# Binding the strand face of a Methylobacterium DUF2147 protein

A surface built from strands poses an awkward chemical problem when it mixes aromatic rings and small side chains with acids and arginines. A binder has to cover the nonpolar parts while giving the charged groups either a partner or access to water. The target here, a DUF2147 domain-containing protein from Methylobacterium, presented such a surface to a helical minibinder of 64 residues. All structures and binding effects described here were computed, not measured.

Target sequence: MRSVLIALALISAATPAAAELWPTASTGWRFAMTVPSGPGRQRYGYVDAEAHPPGGWIVTVTCGEESTTDGRVLSRYVGKGTSTRGASPGFGGQWDWRGGRLAGSFVITQSMKHPHELRLPGEFTAPECPRRGMGDLSTGD

Starting binder: SEEDEARILLTKFLIRHYKKFKKAGDKKNAEFAKKLALREIKSAIKEGIDIEEFKKMRKEVLSI

In silico complex, binder last:
Amino acid sequence: MRSVLIALALISAATPAAAELWPTASTGWRFAMTVPSGPGRQRYGYVDAEAHPPGGWIVTVTCGEESTTDGRVLSRYVGKGTSTRGASPGFGGQWDWRGGRLAGSFVITQSMKHPHELRLPGEFTAPECPRRGMGDLSTGD
Amino acid sequence: SEEDEARILLTKFLIRHYKKFKKAGDKKNAEFAKKLALREIKSAIKEGIDIEEFKKMRKEVLSI
Repeated sequence: MRSVLIALALISAATPAAAELWPTASTGWRFAMTVPSGPGRQRYGYVDAEAHPPGGWIVTVTCGEESTTDGRVLSRYVGKGTSTRGASPGFGGQWDWRGGRLAGSFVITQSMKHPHELRLPGEFTAPECPRRGMGDLSTGD
Repeated sequence: SEEDEARILLTKFLIRHYKKFKKAGDKKNAEFAKKLALREIKSAIKEGIDIEEFKKMRKEVLSI
């Protein structure tokens, strides 16, 4: 118990206050998610959302596959798109891979039970991305 | 459990990318990767999930 308190104090000192806030319309955010994709491998999805008022975001979506042992990149795809706040709480968006081909869409769902929770379900439709899992949303620019 | 393992793997992913971004001089992405990793660690320790593994990862992050 004492060791946990000391560790939490160190973590708290290193954690920016903005990490505890839900994104506003004028706040950039990021989302990272991984899902196992085979022995020693995982598929990852990363959304980097830059605020683009009024009420939207320009997103850079990165998906691919990495070794879980040493992080060696097996594939990496980067695209650009947009995101808006969904009709239900959460974020949705779509992006194109380089070359203009529609790559897919994503949804990050806000918890109705714990509306300030930042560990959230995510879904991506593109085969290069993780399909469905839990990820982390972070704010601040 | 599967969920516990997935949390460990996500945290390790974030730590690896923190190192990569920091080495590349990408301060914005490095700060976000570090923040997300520490938040996963804090949450897992608070929930009592694989405490020793997450404490190990915390030491690694803070030593970077």

In the starting model, the binder's first helix laid Leu10 and Phe13 around the target's Thr34, and its second helix ran past the target's Arg30, Asp136 and Ser138. Each new design was made by editing the best design so far and was compared with it.

## Near the target's Asp136 and Thr68

Changing leucine 36 to arginine reduced predicted engagement with the target. The binder's Leu36 had rested against the target's Asp136 and Ser138. Arginine might seem a natural partner for that aspartate, but the variant could not be placed reliably, so no such pairing was established. Leucine stayed.

The design containing leucine 9 to threonine and lysine 20 to threonine was predicted to bind more loosely and was dropped. The binder's Leu9 had touched the target's Thr68, while its Lys20 had hydrogen-bonded to the backbone of the target's Gly71. Threonine may have been too short for either job, though there was no dependable model to check.

Sorry-free comparisons aside, each of these designs is best taken with its own structure.

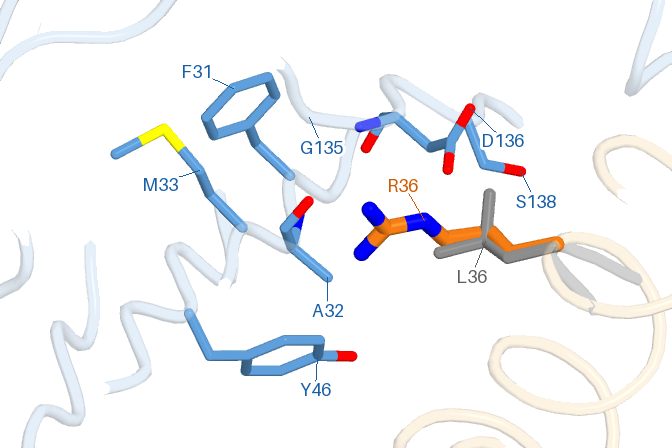
Leucine 36 to arginine, overlaid on the earlier pose near the target's Asp136 and Ser138, with the old side chain gray, the new one orange and target residues blue. These views use one predicted model apiece and draw its polar contacts as dashes; only those that persist from model to model count as bonds in the text.



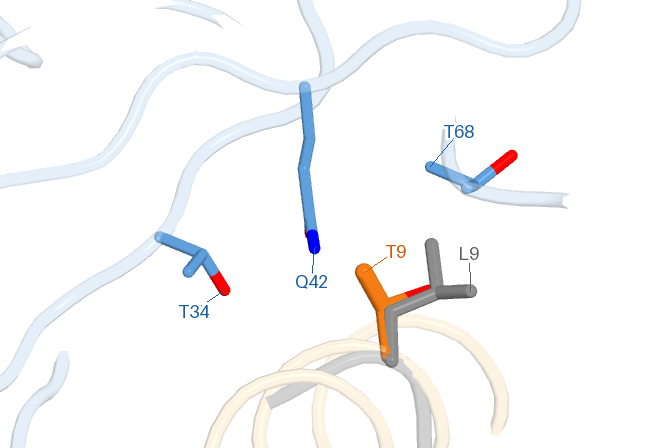
Leucine 9 to threonine, overlaid on the earlier pose near the target's Gln42 and Thr68.

After leucine 36 to tyrosine and arginine 39 to glutamate, the target was expected to be bound less well. The binder's Arg39 had lain against the target's Leu118 and hydrogen-bonded to its Leu137 backbone, a bond that a glutamate side chain cannot donate. With the new pose uncertain, neither this nor the bulkier ring at position 36 could be singled out. Both edits were discarded.

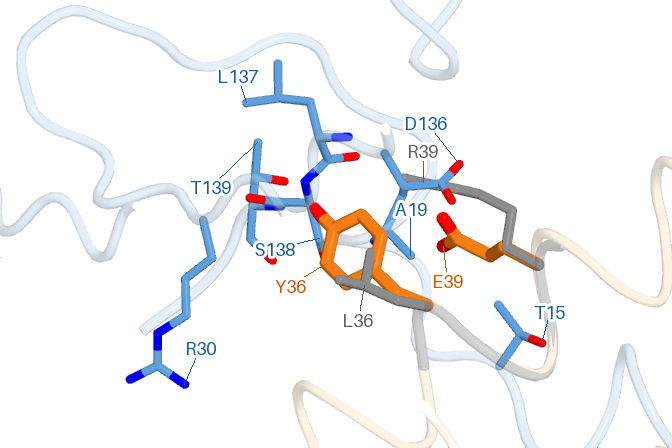
Leucine 36 to tyrosine and arginine 39 to glutamate, overlaid on the earlier pose near the target's Asp136, Leu137 and Ser138.

## Around the target's Glu66

Histidine 17 to arginine was predicted to reduce affinity and was not kept. The binder's His17 had touched and hydrogen-bonded to the target's Glu66. Arginine offered a complementary charge, but no trustworthy pose emerged to show why it fared worse.

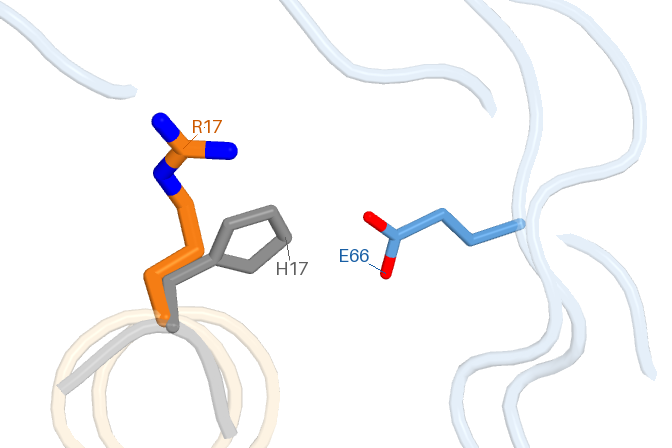
Histidine 17 to arginine, overlaid on the earlier pose beside the target's Glu66.

Lysine 20 to arginine improved modelled engagement. The binder's Arg20 preserved the hydrogen bond to the target's Gly71 backbone and added a salt bridge to its Glu66, although the binder's Lys28 stopped packing against the target's Arg30. Arginine's broad guanidinium group probably helped by serving two partners at once. This became the best design so far.

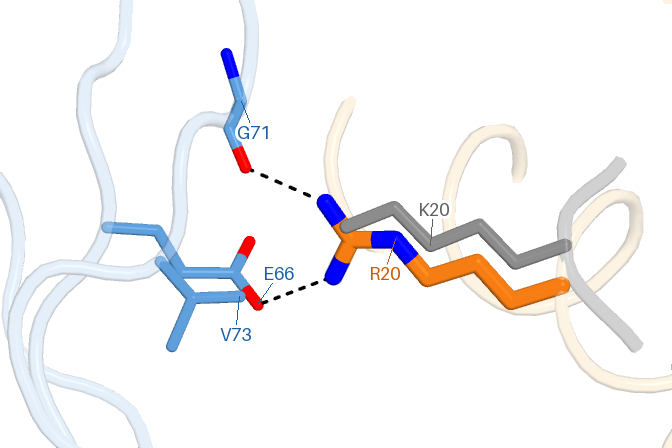
Lysine 20 to arginine, with the target's Glu66, Gly71 and Val73.

## Near the target's Arg30, Pro36 and Arg119

The design combining leucine 9 to serine with asparagine 29 to tyrosine was predicted to bind far more loosely and was set aside. Serine removed most of the side chain that had met the target's Thr68, and tyrosine replaced a small amide that had hydrogen-bonded to the target's Arg30. Either could have mattered, and the binder's position was unresolved.

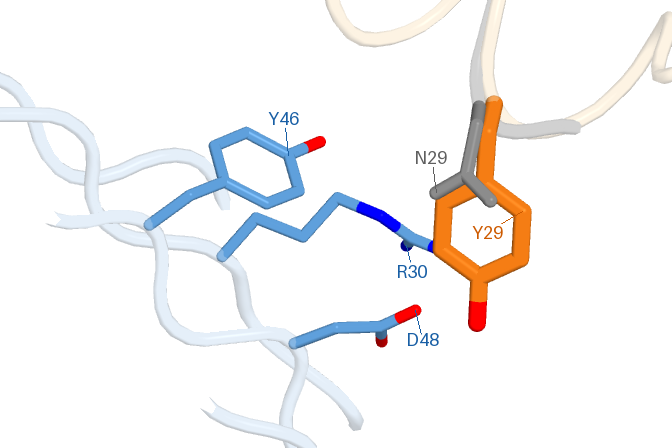
Asparagine 29 to tyrosine, overlaid on the earlier pose near the target's Arg30, Tyr46 and Asp48.

Following alanine 6 to glutamate, computed binding was far worse, and the design was dropped. The binder's Ala6 had only grazed the target's Thr34, and the variant had no reliable pose, so the contacts did not explain the loss.

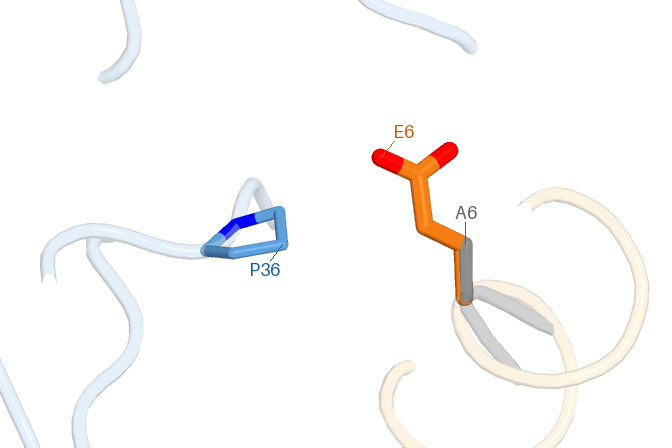
Alanine 6 to glutamate, overlaid on the earlier pose near the target's Pro36.

Histidine 17 to glutamine together with glutamate 40 to serine was predicted to enhance affinity greatly. The binder's Glu40 had formed a salt bridge with the target's Arg119, but had also sat close to its negatively charged Asp136. Ser40 hydrogen-bonded to that aspartate instead. The binder's Gln17 gave up histidine's bond to the target's Glu66 and just brushed its Tyr46.

Elsewhere, the binder's Leu10 gained packing on the target's Ala32 and Gly135, and its Leu36 on the target's Leu137. The binder's Phe32 left the target's Ser138, and its Arg39 lost the backbone hydrogen bond. Relief of charge repulsion may have let the helices settle better, but neither edit was tested alone. Both were carried forward.

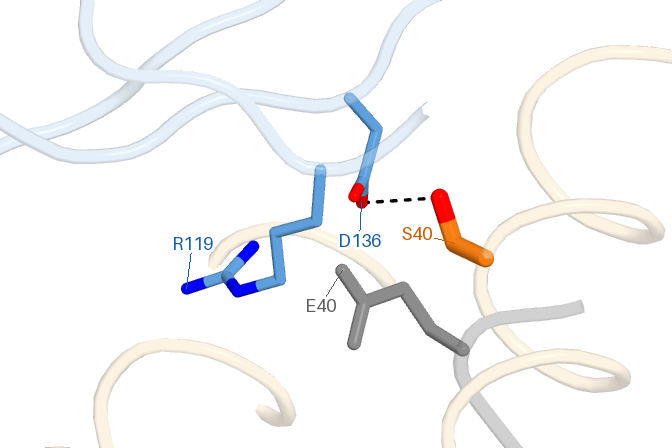
Glutamate 40 to serine, with the target's Arg119 and Asp136.

Alanine 6 to glutamate, now paired with lysine 59 to glutamate, improved predicted engagement. Where alanine had made no stable contact, the binder's Glu6 lay against the target's Pro36, and the binder's Leu9 backbone gained a hydrogen bond to the target's Gln42. Position 59, on the third helix, had no lasting contact before or after. Both edits were kept. The same edit at position 6 had fared badly earlier, so its effect apparently depended on the surrounding sequence.

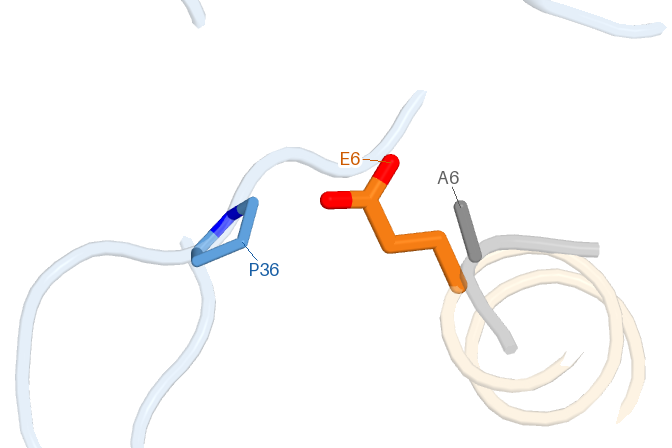
Alanine 6 to glutamate, with the target's Pro36.

## The binder's second and third helices

The design containing alanine 33 to leucine bound more loosely in the prediction and was discarded. Leucine packed against the target's Tyr46, which alanine had hardly reached, but the binder's Leu14, Leu36 and Arg39 lost packing on the target's Ala32, Arg30 and Ser138, respectively. The extra bulk may have propped the helices away from the strands.

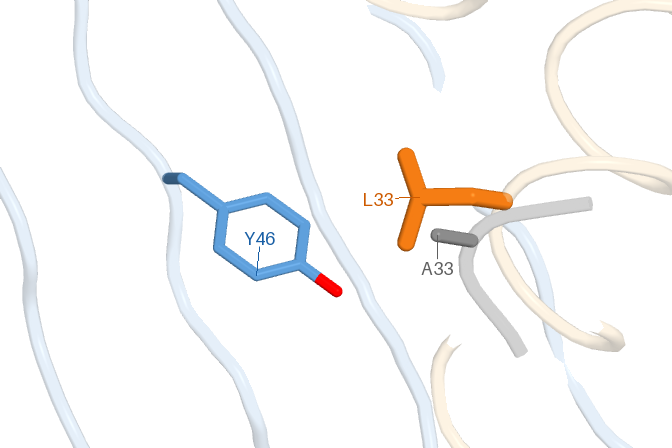
Alanine 33 to leucine, with the target's Tyr46.

After phenylalanine 54 to tyrosine, the target was expected to be bound better, and the edit was retained. Neither ring made a persistent target contact from the third helix, so the interface offered no explanation. An effect on the binder's own fold was one possibility.

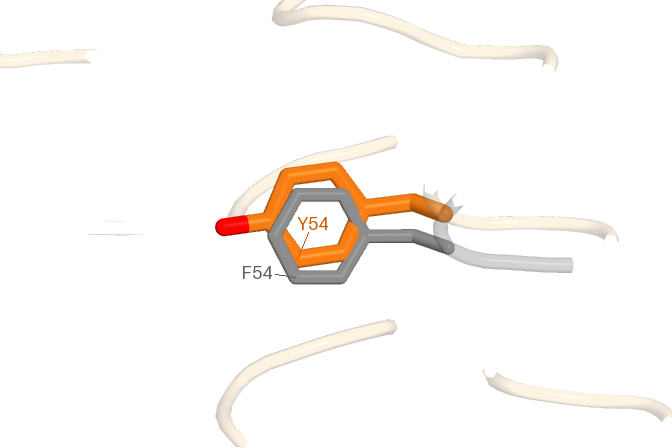
Phenylalanine 54 to tyrosine, with no target residue near enough to draw.

## Over the target's Ala32, Thr34 and Tyr46

Leucine 10 to phenylalanine was predicted to reduce affinity sharply. Like leucine, the ring covered the target's Ala32, Met33 and Thr34, but it met Asp136 in place of Gly135. The binder's Ser40 lost its bond to that aspartate, and its Phe21 and Leu36 came away from the target's Tyr46 and Leu137. The ring was probably too large for the space, and leucine remained.

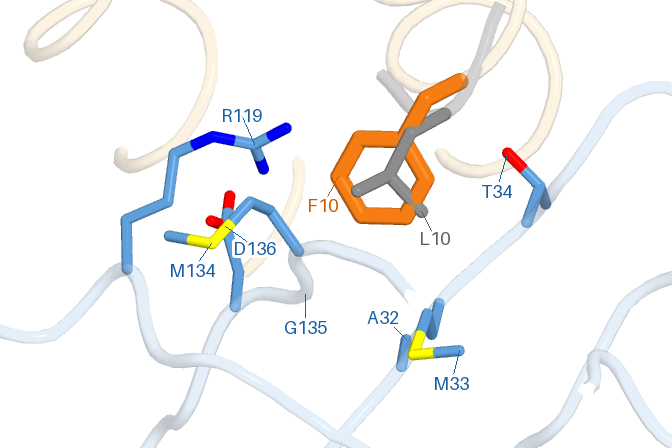
Leucine 10 to phenylalanine, with the target's Ala32, Met33, Thr34, Gly135 and Asp136.

Leucine 14 to lysine with leucine 36 to glutamate lowered computed engagement. The binder's Leu14 had lightly touched the target's Ala32, Tyr46 and Asp136, and lysine formed a salt bridge with the last. The binder's Glu36 hydrogen-bonded to the target's Ser138 but lacked leucine's packing on Asp136 and Leu137. The binder's Phe21 and Arg39 also lost packing. The new polar bonds perhaps failed to repay the cost of stripping water from two charges. Neither edit was kept.

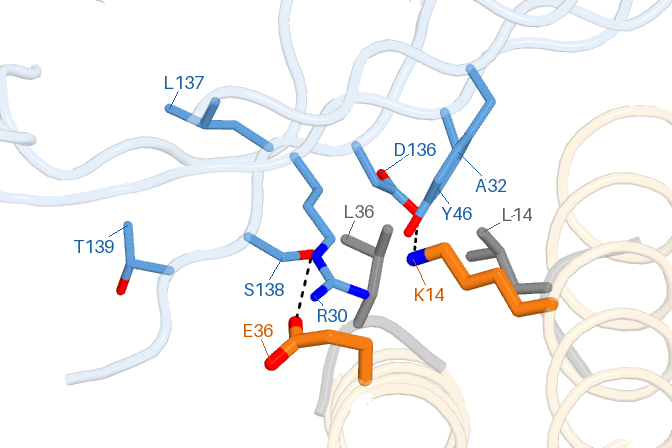
Leucine 14 to lysine and leucine 36 to glutamate, with the target's Asp136, Leu137 and Ser138.

The design containing phenylalanine 13 to tyrosine was predicted to bind about as tightly as the best design so far. The ring still met the target's Thr34, Tyr44 and Glu66 but no longer its Tyr46, while the binder's Phe32 picked up the target's Gly140. The hydroxyl seemed to bring no net benefit, and phenylalanine stayed.

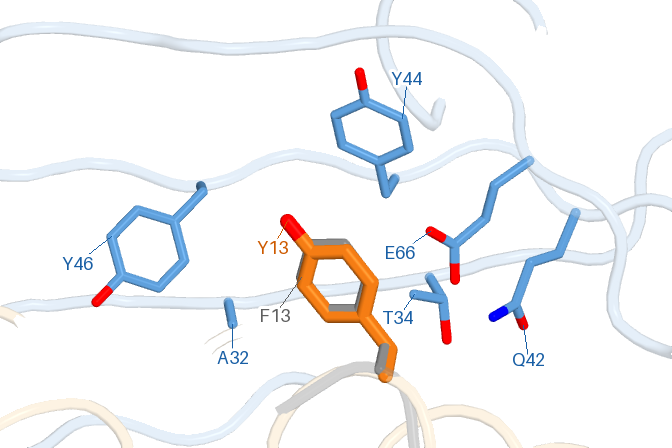
Phenylalanine 13 to tyrosine, with the target's Thr34, Tyr44, Tyr46 and Glu66.

Following arginine 7 to tyrosine and glutamine 17 to tyrosine, modelled binding was far worse. The binder's Arg7 had leaned on the target's Arg119 despite their like charges, and its Gln17 by now rested on the target's Tyr46. One or both rings may have fitted poorly, but no credible pose was available. Both edits were dropped.

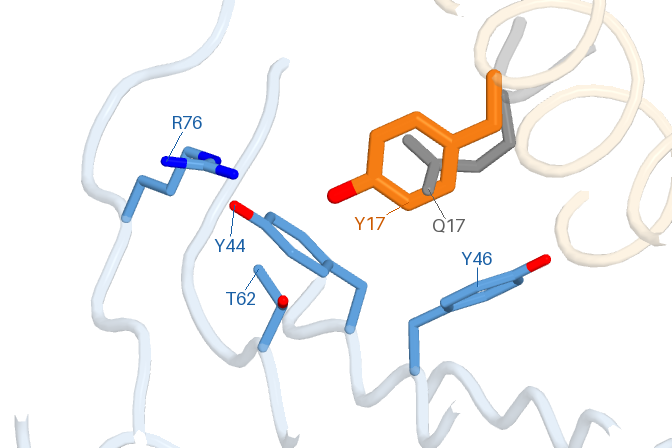
Glutamine 17 to tyrosine, overlaid on the earlier pose near the target's Tyr44 and Tyr46.

Leucine 10 to tyrosine was predicted to reduce affinity and was not adopted. Tyrosine kept the packing on the target's Ala32, Met33 and Thr34 and added hydrogen bonds to its Ala32 backbone and Asp136. As with phenylalanine, however, the Gly135 contact and the bond from the binder's Ser40 disappeared, again suggesting that a ring crowded this spot.

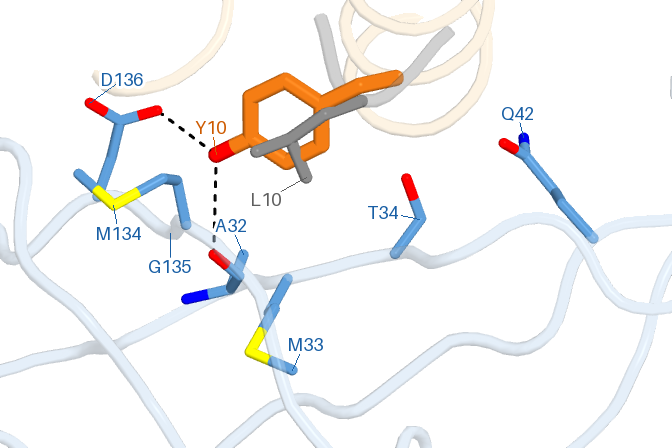
Leucine 10 to tyrosine, with the target's Ala32, Met33, Thr34 and Asp136.

## The whole interface

The best design overall carried alanine 6 to glutamate, histidine 17 to glutamine, lysine 20 to arginine, glutamate 40 to serine, phenylalanine 54 to tyrosine and lysine 59 to glutamate. It was predicted to bind far better than the start, with a confidently modelled interface.

Final binder: SEEDEERILLTKFLIRQYKRFKKAGDKKNAEFAKKLALRSIKSAIKEGIDIEEYKKMREEVLSI

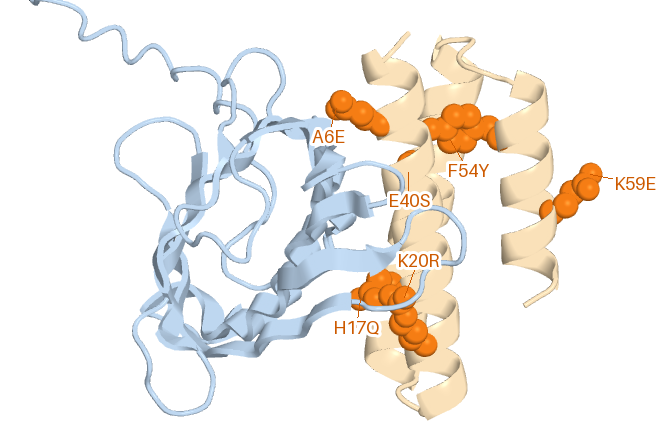
The final complex, with the target pale blue, the binder pale orange and side chains that differ from the start as orange spheres.

The predictions favored a nonpolar centre on the binder: Leu10 over the target's Ala32 to Thr34, Leu36 along its Asp136 to Ser138, and phenylalanine or tyrosine at position 13. Around this, they favored Arg20 joining Arg16 at the target's Glu66, and a small, neutral Ser40 facing the target's Asp136, tested only together with Gln17. Tyr54 was favored for unexplained reasons, and Glu6 only in the later sequence alongside Glu59. They disfavored aromatic rings at binder position 10, leucine at 33, and the designs with charged or aromatic residues at 36 or with arginine or tyrosine at 17. A new contact was often not worth the neighbouring contacts it cost.